Q: The target is the translation repressor RelE from Pseudomonadota: MRLRWTADAVRDRDAIYDYVEARSPRAAIRLDTLFSQRAADLSRLPAMGRPGRVPGTRELIAHRNYILVYDLTDTDVRILRLLHAARLWPPQERR

The starting minibinder is: MSRRRRREKIRRAFRRIFDAFIMAFESLLPASPGATEEEKRRRVRRAFLRVVFAIEDAVEDLLEE

Predicted structure:
Amino acid sequence: MRLRWTADAVRDRDAIYDYVEARSPRAAIRLDTLFSQRAADLSRLPAMGRPGRVPGTRELIAHRNYILVYDLTDTDVRILRLLHAARLWPPQERR
Amino acid sequence: MSRRRRREKIRRAFRRIFDAFIMAFESLLPASPGATEEEKRRRVRRAFLRVVFAIEDAVEDLLEE
Repeated sequence: MRLRWTADAVRDRDAIYDYVEARSPRAAIRLDTLFSQRAADLSRLPAMGRPGRVPGTRELIAHRNYILVYDLTDTDVRILRLLHAARLWPPQERR
Repeated sequence: MSRRRRREKIRRAFRRIFDAFIMAFESLLPASPGATEEEKRRRVRRAFLRVVFAIEDAVEDLLEE
């Protein structure tokens, strides 16, 4: 399937990169490369993630601290968001 | 150690450097029409650091035994 990153997902990815780079440029590069690799894995195996908390989405734990939120069309895997795992998604999931 | 193991380490090192160059060139391609100058600079810096760190890792692997 084709892999696409939405504008929101690109902004999420860039924000994470800037945050991590300020602390360790090497860690930032390593993490960003991992996100690219995990997204490519989804294009080969779109079902490897779990059903997401938002209906119509799926989630893959890309790193112990980061989750890729994506959906599937007939032809595309669309990366919708890239979120820190400690943050709730959606915020209403608190119980 | 063995000549075969050393050749495999060298091949891995070159592949790392090659992959970093490929990723760097891909990150320099025009991406979105609305990219700010700061976003473009971030892409270039990221591409450059990928190459630098791949070289460092390759050298460290070669020196590590």

Both the structures and the binding effects drawn from them are predictions, not measurements. What does the swap R42H do in the binder's second helix?

A: It is expected to hurt. Histidine is shorter than arginine and mostly uncharged, but neither design has a reliable placement on RelE, so no particular contact can be blamed. The starting design remains the parent, the best so far, on which the next mutant is built.

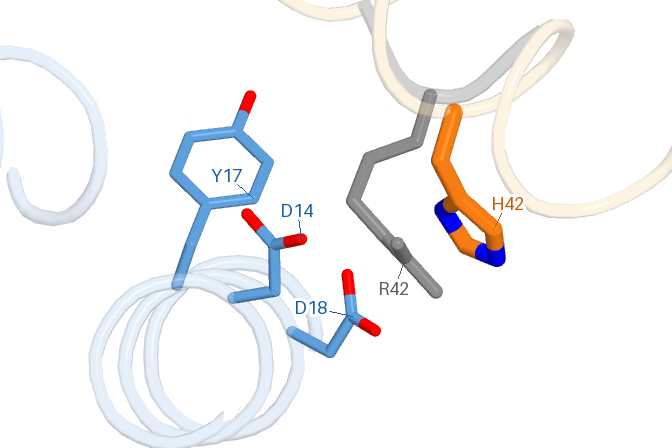
Binder swap R42H, with the old side chain in gray, the new one in orange, and target D14, Y17 and D18 in blue. The close-ups each come from a single predicted structure, whose polar contacts are dashed; a bond that most other predictions lack is treated as absent in the text.

Q: What about R46V, F53L and D57L together, in the same helix?

A: That mutant comes out behind in the prediction. Two charged side chains and an aromatic ring give way to aliphatic groups, and the greasier surface still finds no well-defined site.

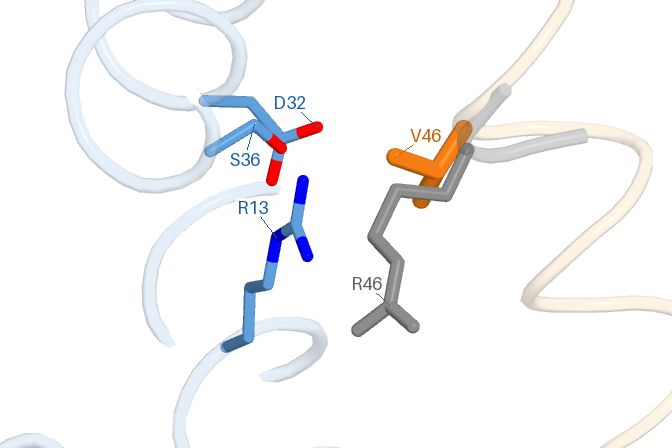
R46V with target R13, D32 and S36, the old binder overlaid on the new pose.

Q: And reversing a charge in that helix with R50D?

A: Predicted affinity decreases. A long, positive side chain becomes short and negative, but the docking is too uncertain to say what either one faces.

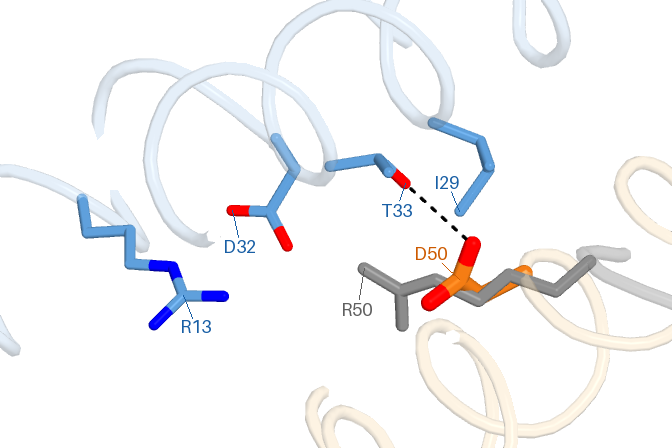
R50D with target R13, I29, D32 and T33.

Q: How do R43K and F53D fare, also in the second helix?

A: The modelled interaction gets weaker. Lysine keeps the positive charge, while aspartate replaces a hydrophobic ring with a small acid. The latter is the bigger chemical change, though this pair cannot separate their effects.

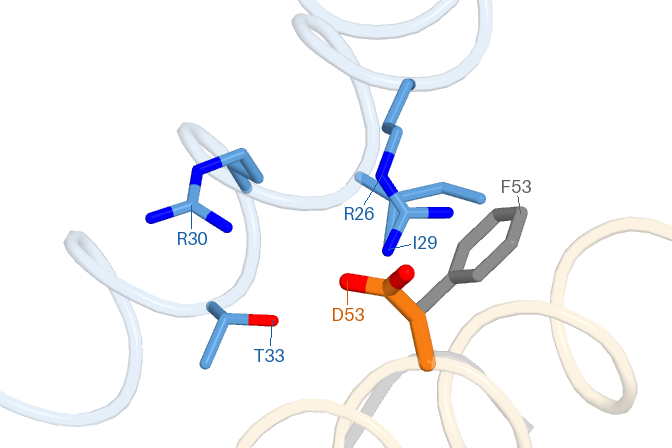
F53D with target R26, I29, R30 and T33, the old binder overlaid on the new pose.

Q: Suppose the swaps are R43Y, R50K and D57Y?

A: Together they are predicted to diminish binding. Tyrosines replace two charged residues, and position 50 stays positive. Aromatic rings offer broad packing surfaces, but no dependable arrangement on the target emerges.

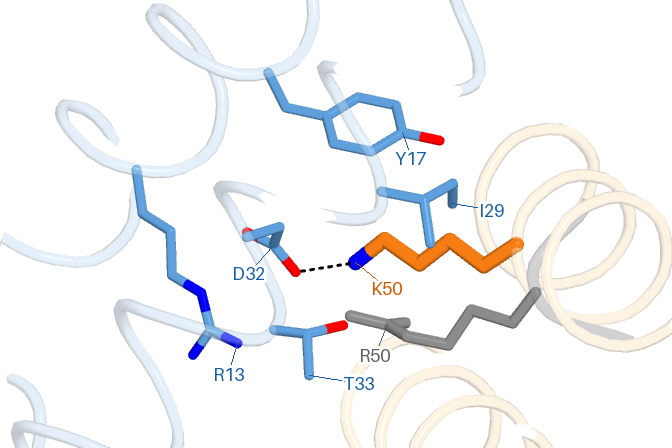
R50K with target R13, Y17, I29, D32 and T33.

Q: What happens with L49G, in the middle of the second helix?

A: It falls behind the parent in the prediction. Glycine removes a hydrophobic side chain and tends to loosen helices. Either could matter, though that is an inference from general chemistry.

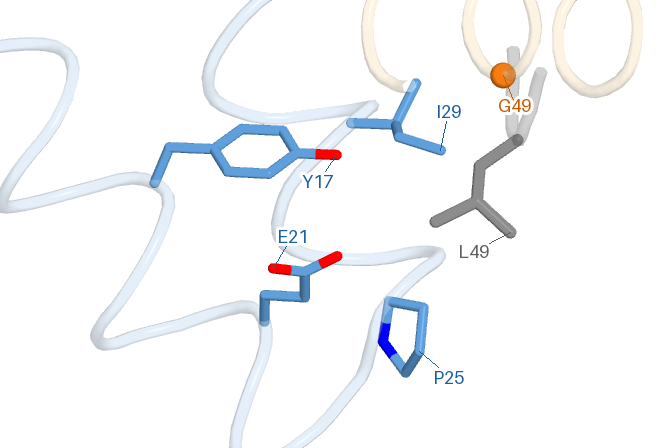
L49G with target Y17, E21, P25 and I29.

Q: What does F53D do by itself?

A: It is expected to hurt on its own too, so the loss does not require R43K. The binder's placement stays unresolved, but the result suggests that position 53 suits a nonpolar ring better than a small acid.

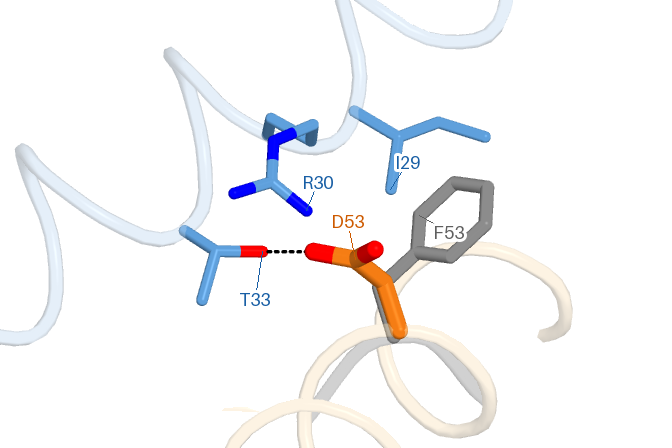
F53D with target I29, R30 and T33, the old binder overlaid on the new pose.

Q: How about L49W, F53W and D57V?

A: Predicted affinity drops. These swaps put two bulky rings and a branched nonpolar group on successive turns of one helical face. The added bulk does not settle the binder on RelE, and no single swap can be held responsible.

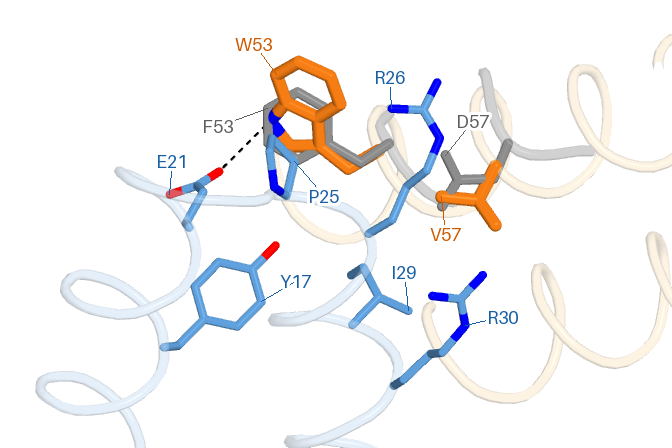
F53W and D57V with target Y17, E21, P25, R26, I29 and R30, the old binder overlaid on the new pose.

Q: And R42L with R46A?

A: The pair weakens the modelled interaction. Two arginines a turn apart lose their charge and their side-chain hydrogen bonding, although there are no trustworthy contacts to show whether that is the cause.

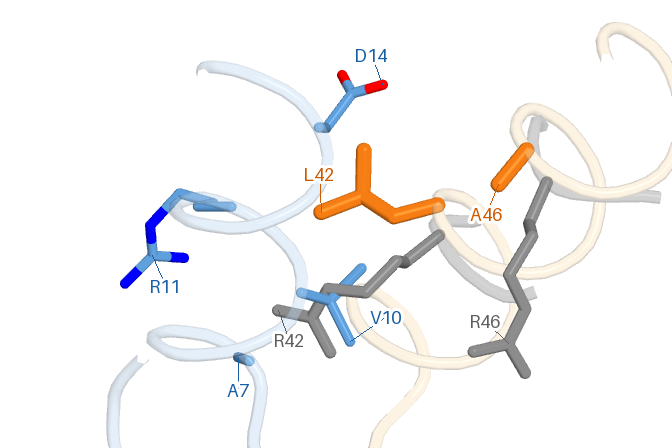
R42L and R46A with target A7, V10, R11 and D14, the old binder overlaid on the new pose.

Q: What comes of R42N, R43E and D57N?

A: This mutant is predicted to diminish binding. The second helix stays polar but becomes less positive, and where it would sit is still unclear. The starting design continues as the parent.

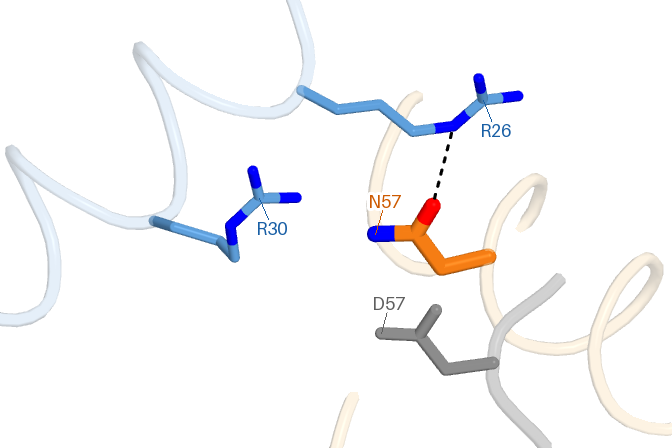
D57N with target R26 and R30.

Q: What about M23N and L29Q in the first helix, with R50H in the second?

A: Predicted affinity increases greatly, and this mutant becomes the parent. The binder now takes a well-defined position on RelE. Its H50 rests against target I29, D32 and T33 and hydrogen bonds to D32. Binder N23 hydrogen bonds to target S36, while binder Q29 only grazes target V10.

Histidine's compact ring can both pack and hydrogen bond, which plausibly suits this partly nonpolar, partly polar patch. Asparagine likewise offers an amide that methionine lacks. The three swaps arrive together, however, so the credit belongs to the set.

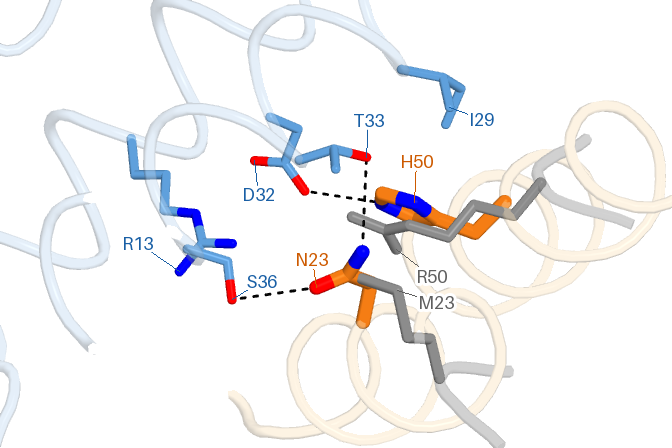
R50H and M23N with target R13, I29, D32, T33 and S36.

Q: On that parent, what do R45Q and F53D do in the second helix?

A: They come out far behind in the prediction, and the defined placement is lost. In the parent, binder R45 forms a salt bridge with target E21, and binder F53 lies against target P25, R26 and I29. Glutamine cannot keep the charge pairing, and aspartate is a poor cover for nonpolar surface. That fits the earlier result for F53D alone, though R45Q may add to the damage.

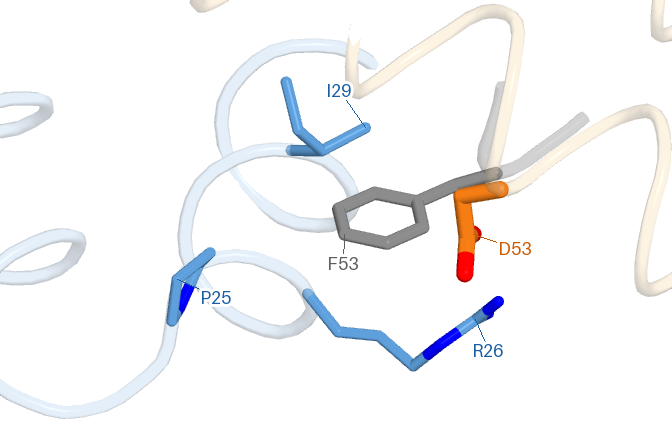
F53D with target P25, R26 and I29, the mutant overlaid on the earlier design's pose.

Q: And N23L and E26M in the first helix, with L49K in the second?

A: The modelled interaction gets much weaker, and the docking again becomes uncertain. In the parent, binder N23 and E26 hydrogen bond to target S36, E26 also pairs with target R13, and binder L49 presses against target I29. The swaps make the polar positions nonpolar and the nonpolar one charged. Any of these apparent mismatches could contribute, and none is carried forward.

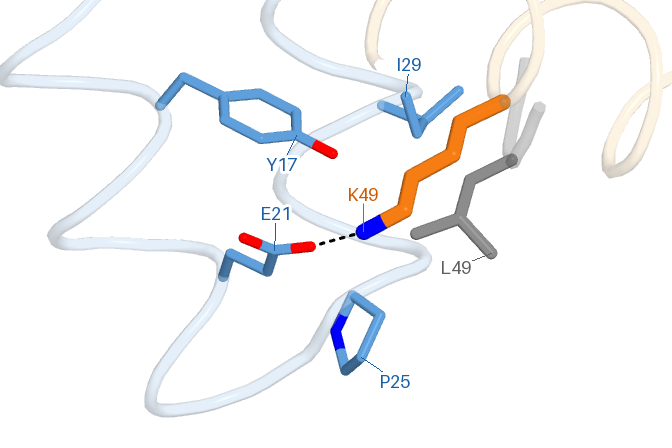
L49K with target Y17, E21, P25 and I29.

Q: How does the parent take E26D and R46K, plus A31M in the loop?

A: The combination is expected to hurt, even though every charge is conserved. Binder D26 loses the links E26 makes to target R13 and S36, probably because it is shorter. Binder R46 forms salt bridges with target D14 and D32 and leans on Y17; K46 keeps D32 and Y17 and adds target I29, but lets go of D14. Binder A31 sits against target V10, whereas M31 only brushes target W5, V10 and R13.

Other binder residues change partners too. R42 gains packing and a salt bridge with target D14, but E38 comes near the like-charged target D18, and H50 loses its hold on target D32 and its packing with T33. Side-chain reach and shape seem to matter as well as charge. The parent stays.

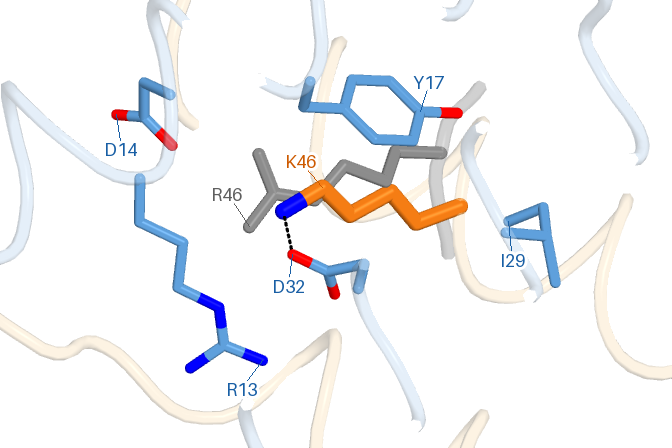
R46K with target R13, D14, Y17, I29 and D32.

Q: What about P30M, at the end of the first helix, with V59I in the second?

A: They are predicted to boost binding greatly, and both are kept. Binder P30 has no consistent contact with RelE, while M30 settles against target W5 and V10. Binder A31 gives up its packing with that valine, and binder E39 is no longer near the like-charged target D14.

A flexible nonpolar chain reaching a hydrophobic patch is a plausible explanation, and removing proline may also relax the helix end. Position 59 makes no lasting target contact with either side chain, but V59I is not tested alone and could contribute indirectly.

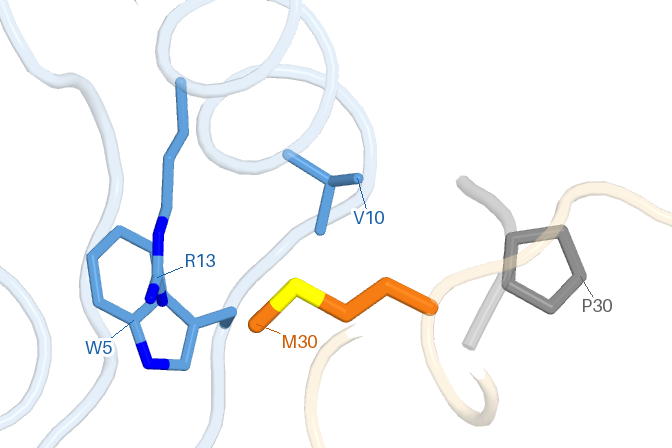
P30M with target W5, V10 and R13.

Q: What does S27V do in the first helix?

A: It comes out ahead in the prediction and joins the parent. Binder S27 has no regular partner on the target, and V27 makes only glancing contact with target D32. That hardly explains the gain. Valine may fill space at the edge of the interface or support neighboring binder side chains.

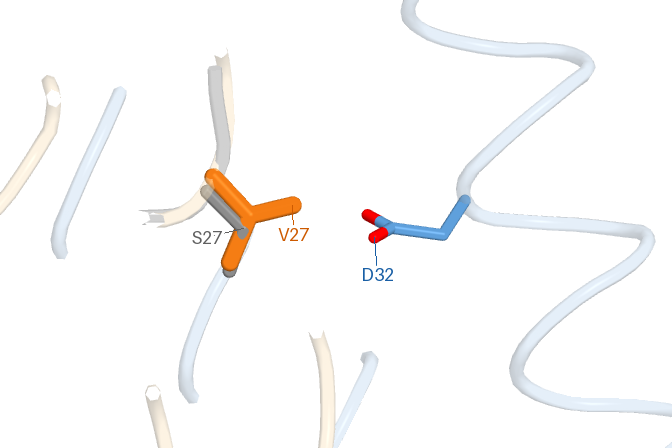
S27V with target D32.

Q: And R6L, near the binder's N terminus?

A: Predicted affinity is essentially unchanged, so the parent keeps R6. Neither side chain engages the target in a sustained way, which fits a helix position away from the interface.

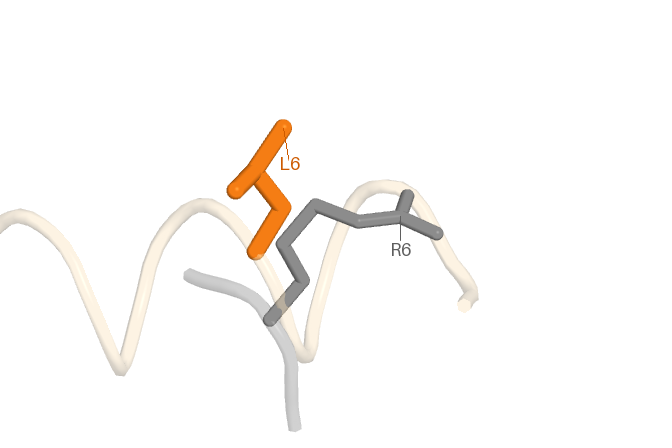
R6L, with no target residue close enough to be drawn.

Q: What happens with H50K in the second helix?

A: The modelled interaction gets weaker, so H50 stays. Histidine packs against target I29, D32 and T33, hydrogen bonding to the last two. Lysine keeps the I29 contact and the T33 hydrogen bond and makes a salt bridge with D32, but it packs less broadly and brings a positive charge near target R13. Those costs appear to outweigh the new charge pair.

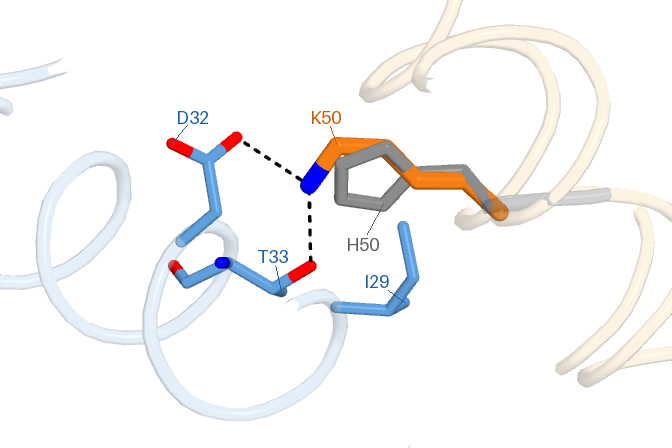
H50K with target I29, D32 and T33.

Q: Which design is best overall?

A: The one carrying M23N, S27V, L29Q, P30M, R50H and V59I. It comes out far ahead of the start in the prediction and has a confidently modelled interface.

Its sequence is: MSRRRRREKIRRAFRRIFDAFINAFEVLQMASPGATEEEKRRRVRRAFLHVVFAIEDAIEDLLEE

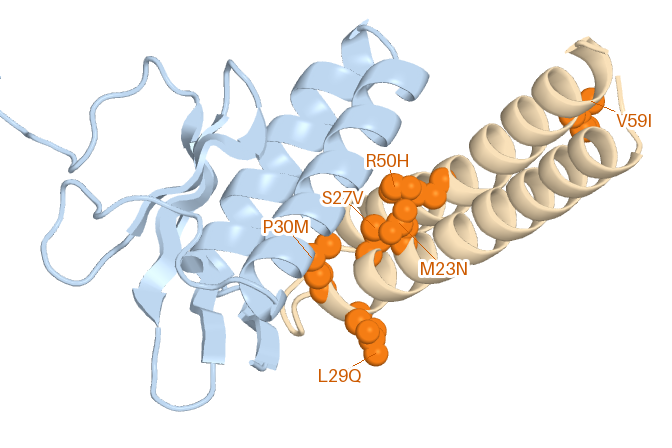
The whole final complex, with the target pale blue, the binder pale orange, and side chains that differ from the start as orange spheres.

Q: So what does RelE want from a binder?

A: The predictions favor a nonpolar center, with binder L49 and F53 covering target I29 and the aromatic ring extending to target P25 and R26. Beside them, position 50 does best with histidine among the residues tried, packing and hydrogen bonding at target D32 and T33. In the first helix, the favored design has a glutamate at 26, long enough to reach target S36, a valine at 27, and a flexible hydrophobic M30, which ends up against target V10 and R13.

Complementary charges surround that center. Binder R42 pairs with target D18, R43 with target D14, R45 with target E21, and R46 with target D14 and D32, despite lying near target R13. Binder E56 and D57 both pair with target R26.

The predictions argue against an acid at binder position 50 or 53, glycine at 49, and lysine at 50. Less directly, since the evidence comes from combined swaps, they disfavor stripping away the surrounding charges, putting a charge at 49, or shortening E26 and R46 even when their charges are preserved.